The target was a trafficking protein particle complex subunit from Triparma.

Target sequence: MSYLSLLITSRSGGLIFHTPLSPHTPPLQTNDWLRIGSTFHSLIAISKTATPTTTKEGITKVTCDNINISILSTPTGIKFYLVSDANVTNPPLNEIYAAWSDWVLKNPFYEIDMPVRGERFRREVERICGYTR

Starting minibinder sequence: SLEAIFDAFFDVFLDIVEIFFPDNPEKREELKRRFEGLKERVENSDDEDDYRMVFEEVLDVFREAFGDSGNSFIYELLKALIESLLN

Structure prediction before any mutation:
Amino acid sequence: MSYLSLLITSRSGGLIFHTPLSPHTPPLQTNDWLRIGSTFHSLIAISKTATPTTTKEGITKVTCDNINISILSTPTGIKFYLVSDANVTNPPLNEIYAAWSDWVLKNPFYEIDMPVRGERFRREVERICGYTR
Amino acid sequence: SLEAIFDAFFDVFLDIVEIFFPDNPEKREELKRRFEGLKERVENSDDEDDYRMVFEEVLDVFREAFGDSGNSFIYELLKALIESLLN
């Protein structure tokens, strides 16, 4: 089991951060990841409409035969998607969100809805998810 | 209801076509025609099995379209999301 990617989208569904988390992560171009993030956003929005009895945070996990997506929705509308190639019982999304708060939100140059290029945050995510090199 | 769920998903299916094929208007029109044809098959249906078959055929259309463009990973992500919402 390995994590494949972390995606972070804005309230509007724009991709504001992506990092691969494995050498086996498909080497897609940046525009492909932008499209994936937008599609995640649209499908999650529909799930709230189609299944109103979902938890207050909406869908938190999506599992198919070969793909698991663990989802953390924040009160400000930013969403974290942790993609893995197997079911994950305890994804470290809370640790990743704490790193986001420490290294991105506390950055005085942070702008809401703008792409984030924080290399310190990337290294923290890699450490949390066990990805070296 | 399945009809209401299908109508909501159908709008997203059309948006996915626009999102993933921005530079290929012929492919976008082909996919939209196929999706509209599938929508017509369940128009006014109350049968849950008809809607489930159409959802499966939509996934097959996406599998073909993304396979032709080498984006099978994207298809697997879409499949995971759509199937989780149908359960």

Every structure and change in binding I describe was computed rather than measured.

## Design 1: Val12Gly and Phe20Met

Let's begin with two swaps in the binder's first helix, Val12Gly and Phe20Met. In the starting design, our first baseline, Val12 rested against the target's Leu43 and Ile46, and Phe20 against its Arg35.

In this variant, the binder's predicted hold on the target was weaker. No reliable pose emerged, so I had no new contacts to inspect. Glycine has no side chain to bury and tends to loosen helices, but losing the aromatic ring may also have mattered.

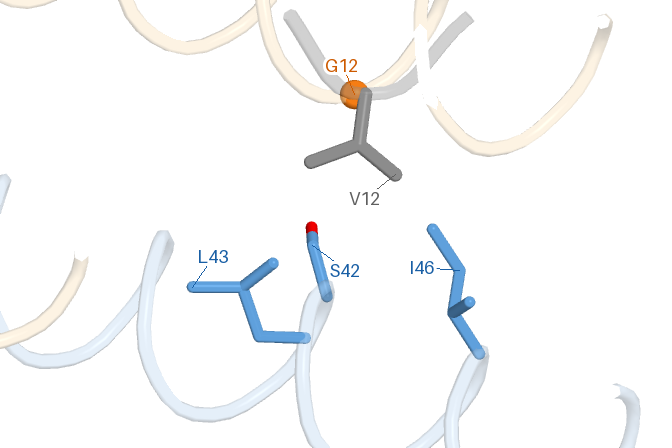
Val12Gly is laid onto the earlier pose near target Ser42, Leu43 and Ile46, with the old side chain in gray, the new residue in orange and the target's residues in blue. Here and below, any dashes link polar atoms that lie close in one sampled model; the description keeps to bonds found in a majority of the models.

## Design 2: Val12Leu, Ile19Phe, Ser84Ile and Leu85Tyr

Val12Leu revisited that spot, joined by Ile19Phe, Ser84Ile and Leu85Tyr. Ile19 had touched target Arg35 and made a backbone hydrogen bond to it. Ser84 had met target Val62, and Leu85 target Leu43, Ser47 and Ile59.

If I had to sum up the prediction in a word, it'd be neutral, and the baseline stayed. Leu12, Phe19 and Ile84 kept the old partners, with Phe19 adding target Ser38. Tyr85 traded target Leu43 and Ile59 for Ala50 and a hydrogen bond to the Ser47 backbone. Perhaps gains and losses cancelled.

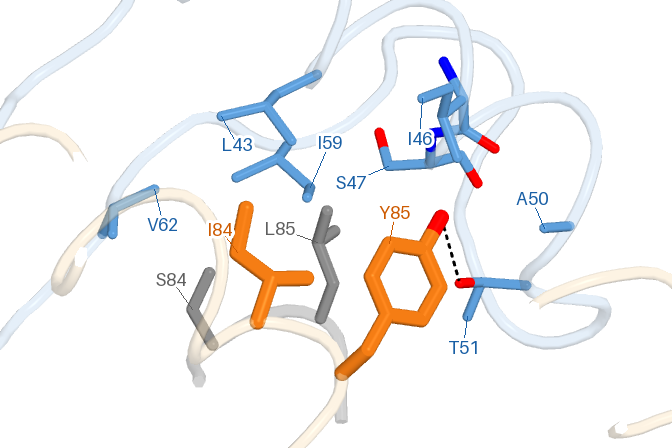
Leu85Tyr and Ser84Ile appear with target residues including Leu43, Ser47, Ala50 and Val62.

## Design 3: Ala8Leu and Val12Ala

Next came Ala8Leu and Val12Ala. Both old residues leaned on target Ile46, and Val12 also reached its Leu43.

Relative to the baseline, predicted binding deteriorated. The binder couldn't be placed with confidence. As in the first design, shrinking Val12 may have removed useful hydrophobic contact, though I couldn't rule out the leucine.

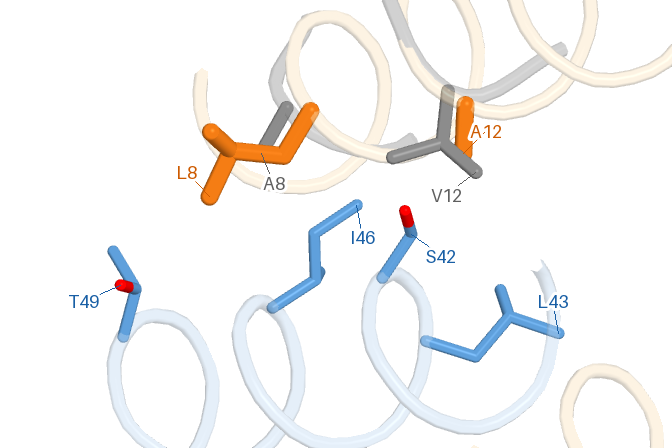
Val12Ala and Ala8Leu are laid onto the earlier pose beside target Leu43, Ile46 and Thr49.

## Design 4: Ile5Tyr and Lys79Trp

Ile5Tyr and Lys79Trp brought in two aromatic side chains. Ile5 had sat against target Ala50, and Lys79, on the binder's fourth helix, against target Cys64.

With this pair, the modelled grip on the target was weaker. The pose was uncertain, so it's only my guess that one or both rings were too bulky.

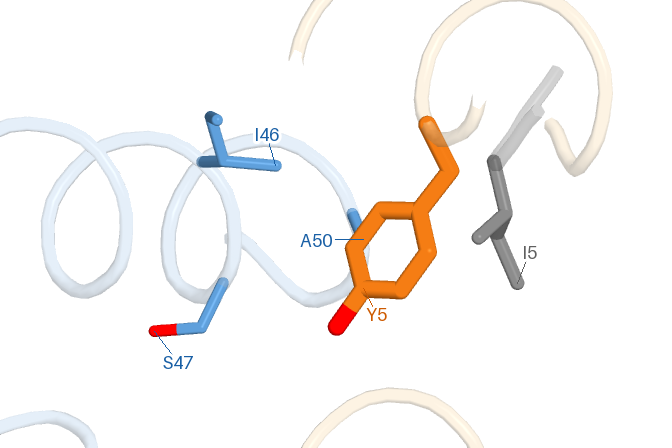
Ile5Tyr is shown with target Ile46, Ser47 and Ala50.

## Design 5: Ala8Gly and Val12Ile

Ala8Gly and Val12Ile returned to the binder residues that together covered target Leu43 and Ile46.

My one word for this prediction would be neutral, and neither swap was kept. Gly8 only grazed target Ile46, while Ile12 held both old partners and added target Ser42. Position 12 seemed to want a hydrophobic side chain at least as large as valine: leucine and isoleucine were tolerated, whereas glycine and alanine came with losses.

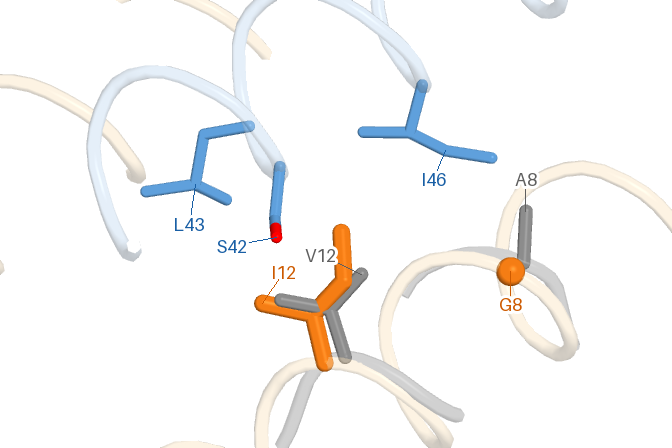
Val12Ile and Ala8Gly appear beside target Ser42, Leu43 and Ile46.

## Design 6: Asn71Leu and Ile82Val

Asn71Leu changed a binder loop residue that just brushed target Leu28. Ile82Val shortened a side chain with similarly faint contact to target Leu43.

Against the baseline, computed binding persisted essentially unchanged, so the baseline stood. Leu71 settled onto target Leu28, and Val82 had no steady partner. Elsewhere, binder Leu77, Lys79 and Leu81 lost contact with target Ile36, Cys64 and Phe40, respectively, which may have offset the gain.

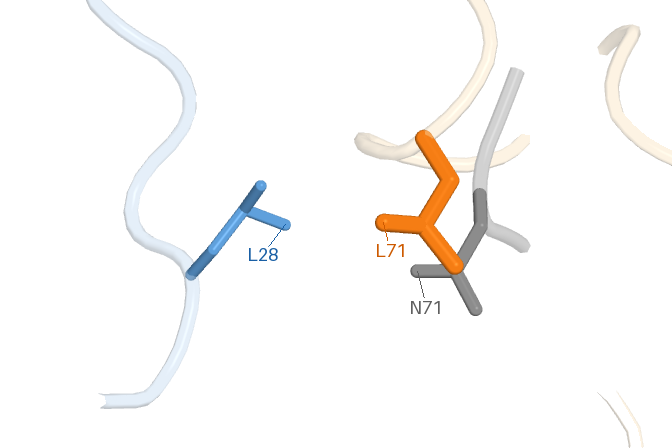
Asn71Leu is shown next to target Leu28.

## Design 7: Ile5Val, Phe9Arg, Phe20Met and Phe73Tyr

Here Ile5Val, Phe9Arg, Phe20Met and Phe73Tyr arrived together. Ile5 had touched target Ala50, Phe9 target Leu43 and Ile46, and Phe20 target Arg35. Phe73 had nestled among the target's Pro26, Leu28, Trp33 and Ile67.

In this variant, the expected hold was weaker, and there was no dependable pose. Putting a charge or a hydroxyl against greasy surfaces can be costly, but I couldn't blame any single swap.

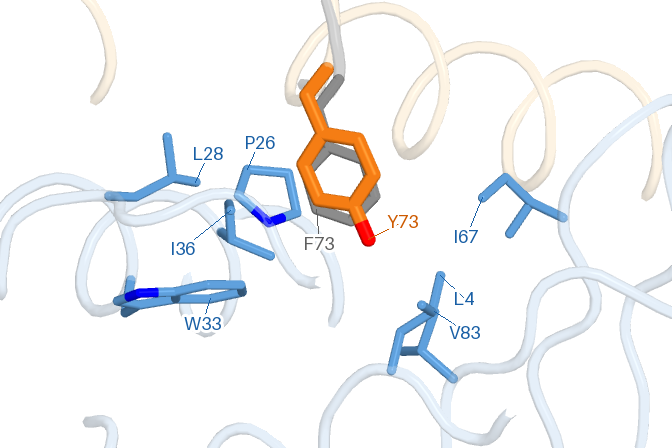
Phe73Tyr appears among target residues including Pro26, Leu28, Trp33 and Ile67.

## Design 8: Ile16Phe and Leu78Thr

Ile16Phe and Leu78Thr altered residues on different binder helices, both of which met target Thr39.

In a word, the prediction was worse. Without a trustworthy pose, contacts couldn't explain it. Threonine is smaller, more polar and less at home in a helix than leucine; alternatively, Phe16 may have crowded the interface.

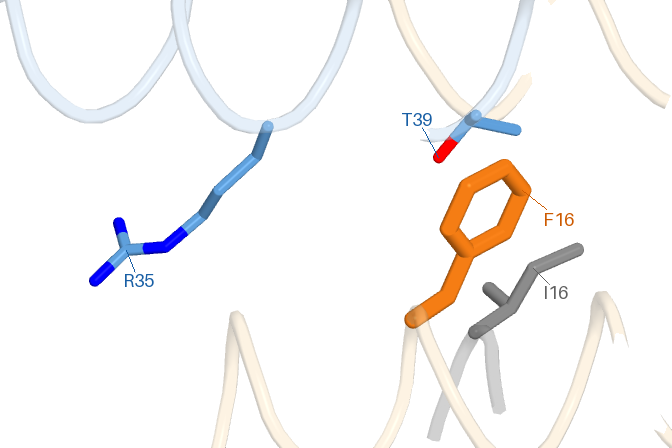
Ile16Phe is laid onto the earlier pose near target Arg35 and Thr39.

## Design 9: Ala80Val and Ser84Ile

With Ala80Val and Ser84Ile, we moved to residues facing a target strand, at its Cys64 and Val62, respectively.

Compared with the baseline, predicted binding declined, and the binder's placement was unclear. Ser84Ile had already appeared in a neutral design, so I suspected that Val80 lacked room, although that swap was never tested alone.

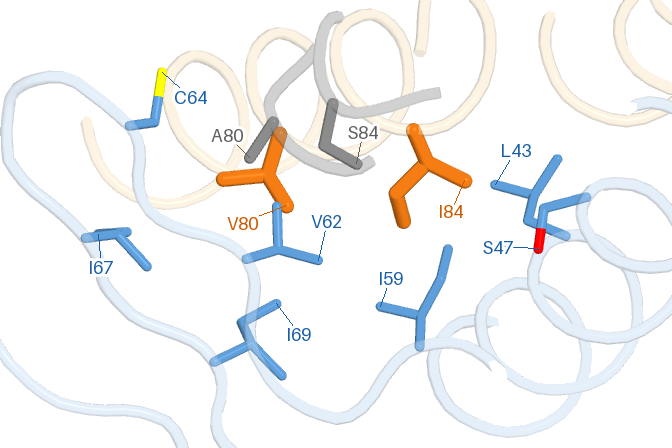
Ala80Val and Ser84Ile are shown with target residues including Val62, Cys64 and Ile67.

## Design 10: Ala8Gln and Asn71Lys

Ala8Gln and Asn71Lys introduced longer, polar side chains. Ala8 had rested on target Ile46, and Asn71 had skimmed target Leu28.

In this variant, the binder's predicted hold was far stronger, and it became the baseline. Gln8 reached target Thr49 as well as Ile46, and Lys71 formed a salt bridge with target Asp32. Binder Ile74 gained target Leu28 and Asp32, and Leu77 gained target Val83, while some other contacts lapsed. Pairing opposite charges offered something leucine at 71 couldn't, a plausible explanation, though glutamine may share the credit.

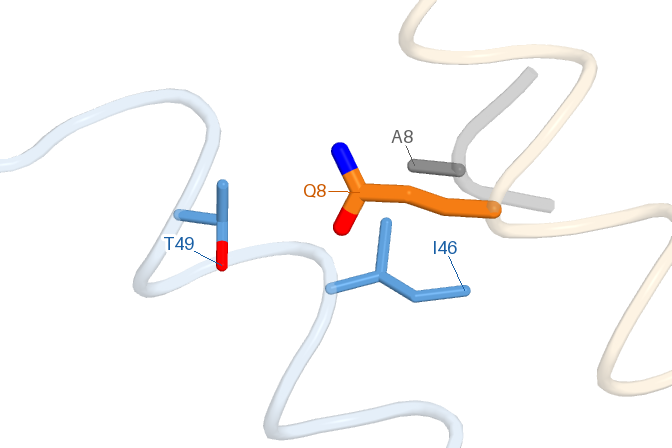
Ala8Gln appears beside target Ile46 and Thr49.

## Design 11: Phe20His, Leu77Phe, Glu83Arg and Ser84Ile

Onto that baseline went Phe20His, Leu77Phe, Glu83Arg and Ser84Ile. Phe20 had covered target Arg35 and Ile36, and Leu77 target Ile36, Phe40 and Val83. Glu83 had hardly reached target Cys64, while Ser84 met target Val62.

If I had to give this prediction one word, it'd be worse. His20 added a hydrogen bond to target Thr39, Arg83 paired with target Asp65, and Ile84 moved to target Thr51. Phe77 lay against target Phe40, Leu43, Ile44, Val62 and Ile69. But the pose shifted, and binder Phe9 and Val12 both lost target Leu43. Possibly the larger ring at 77 displaced the binder, costing more than the new contacts repaid.

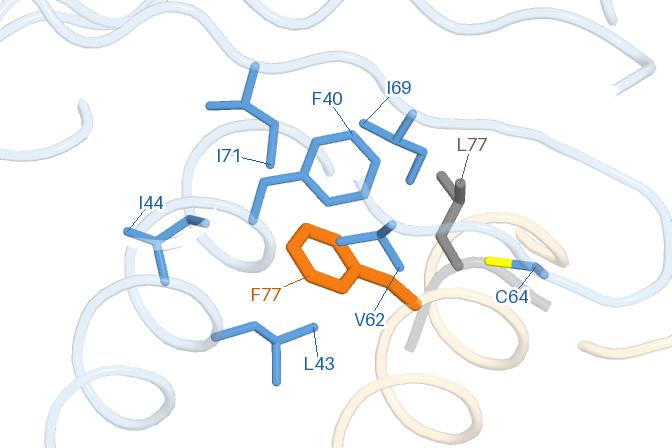
Leu77Phe is shown near target Phe40, Leu43, Ile44, Val62 and Ile69, with the old binder laid onto the new pose.

## Design 12: Phe73Asn and Lys79Gly

Now consider Phe73Asn and Lys79Gly. In the baseline, Phe73 sat among target Leu4, Pro26, Trp33 and Ile67, while Lys79 touched target Cys64 and formed a salt bridge with its Asp65.

Relative to the baseline, computed binding deteriorated sharply, leaving no convincing pose. Small, polar asparagine probably filled that hydrophobic pocket poorly, and glycine gave up the charge and may have destabilized the helix.

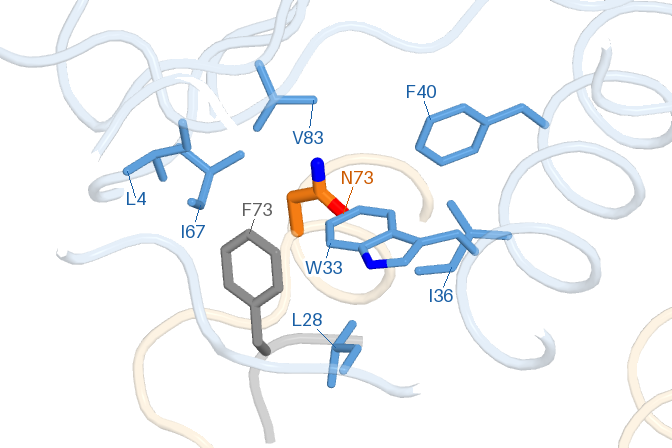
Phe73Asn is laid onto the earlier pose among target residues including Leu4, Trp33 and Ile67.

## Design 13: Ile19Asn and Leu78Phe

The next pair was Ile19Asn and Leu78Phe. Ile19 had lain against target Arg35, with a backbone hydrogen bond, and Leu78 against target Thr39.

Here the modelled hold on the target was stronger, and both swaps entered the baseline. Asn19 preserved the old interactions, while Phe78 spread across target Ile36, Thr39 and Phe40. Binder Phe73 also regained target Leu28. The broad ring likely covered this largely hydrophobic helix face more fully, though its effect wasn't isolated.

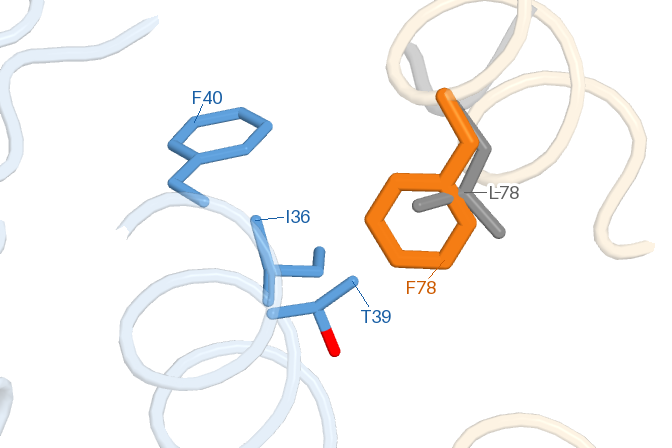
Leu78Phe appears with target Ile36, Thr39 and Phe40.

## Design 14: Gln8Phe and Phe20Glu

Gln8Phe added a ring where glutamine had touched target Ile46, and Phe20Glu replaced one that had covered target Arg35 and Ile36.

Summing up this prediction takes two words: far worse. Phe8 spanned target Thr39, Ser42, Leu43 and Ile46, but binder Phe9 and Val12 lost contacts on that same surface. Glu20 and binder Asp15 formed salt bridges with target Arg35, yet Glu20 also sat near the negative target Asp32. I suspected charge repulsion, lost aromatic packing, or Phe8 displacing its neighbors.

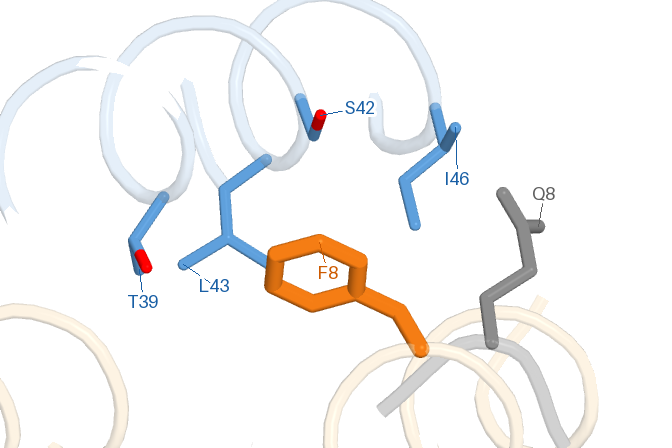
Gln8Phe is shown with target Thr39, Ser42, Leu43 and Ile46, the old binder laid onto the new pose.

## Design 15: Asn19Tyr and Phe78Leu

Asn19Tyr changed a partner of target Arg35, and Phe78Leu restored leucine where the ring had met target Ile36, Thr39 and Phe40.

Set against the baseline, predicted binding fell. Tyr19 made hydrogen bonds to target Asn31 and Asp32, but binder Lys71 lost its salt bridge to that aspartate, and Leu78 scarcely reached target Thr39. This supported the case for phenylalanine at 78, although tyrosine competing with the lysine could also explain it.

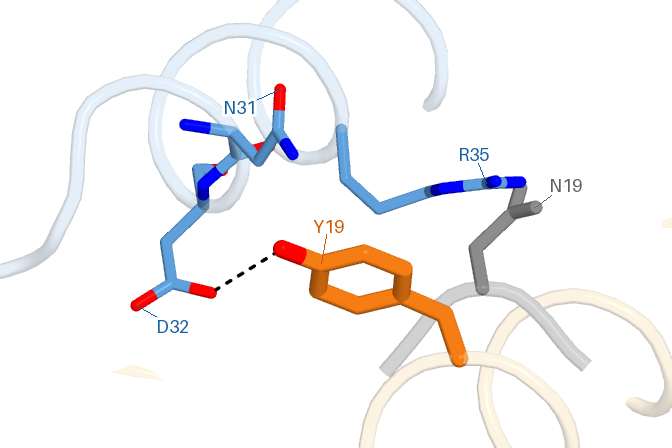
Asn19Tyr appears beside target Asn31, Asp32 and Arg35.

## Design 16: Phe6Ala, Phe9Leu, Ile74Val and Leu85Ile

This design combined Phe6Ala, Phe9Leu, Ile74Val and Leu85Ile. Phe6 had no steady target partner. Phe9 had touched target Leu43 and Ile46, Ile74 target Leu28, Asp32 and Ile36, and Leu85 target Leu43 and Ser47.

In this variant, the predicted hold was stronger, and all four swaps were kept. Ala6 still had no steady partner, Leu9 let go of target Leu43, and Val74 of target Asp32. Ile85 added target Ile46, while binder Phe20 and Leu81 gained target Asp32 and Ile69, respectively. Binder Glu76 came near the like-charged target Asp65. Smaller side chains may have eased the fit, but these mixed contacts didn't clearly explain the gain.

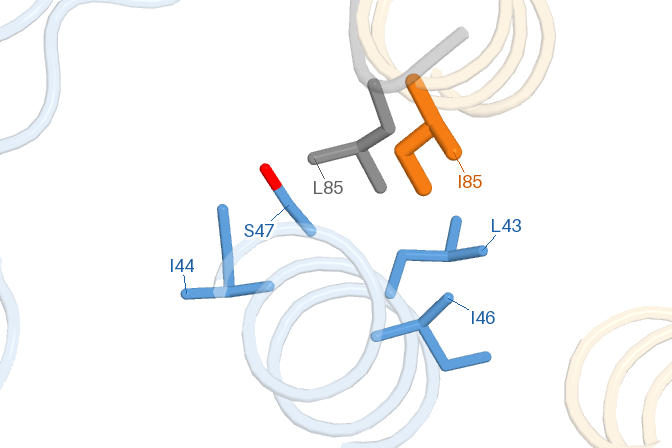
Leu85Ile is shown with target Leu43, Ile44, Ile46 and Ser47.

## What this target wants from a binder

That last design was the best overall, predicted to bind far better than the start. It carried Phe6Ala, Ala8Gln, Phe9Leu, Ile19Asn, Asn71Lys, Ile74Val, Leu78Phe and Leu85Ile.

Final sequence: SLEAIADQLFDVFLDIVENFFPDNPEKREELKRRFEGLKERVENSDDEDDYRMVFEEVLDVFREAFGDSGKSFVYELFKALIESILN

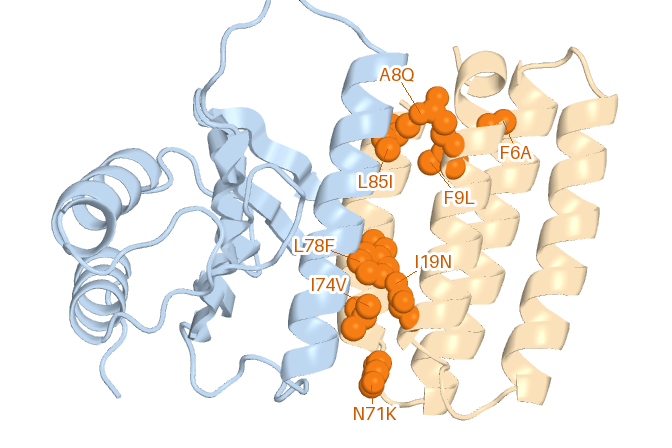
The whole final complex shows the target in pale blue, the binder in pale orange, and side chains that differ from the start as orange spheres.

Since the swaps always came in groups, my advice on single positions is inference. The predictions favored a hydrophobic fourth helix on the binder: Phe73 in the pocket by target Trp33, and Leu77, Phe78 and Leu81 around target Phe40, flanked by aliphatic residues at 74 and 85. On the first helix, they favored hydrophobic side chains at 5, 9, 12 and 16, along target Thr39, Leu43, Ile46 and Ala50, and phenylalanine at 20.

Around that core, they favored lysines at binder positions 71 and 79, opposite target Asp32 and Asp65, with glutamine at 8 and asparagine at 19. They disfavored designs that shrank Val12, made 73 or 78 polar, put a negative charge at 20, or placed bulkier hydrophobic groups at 8, 77 or 80. Above all, new hydrogen bonds and salt bridges didn't rescue predicted binding in the designs that gave up central hydrophobic packing.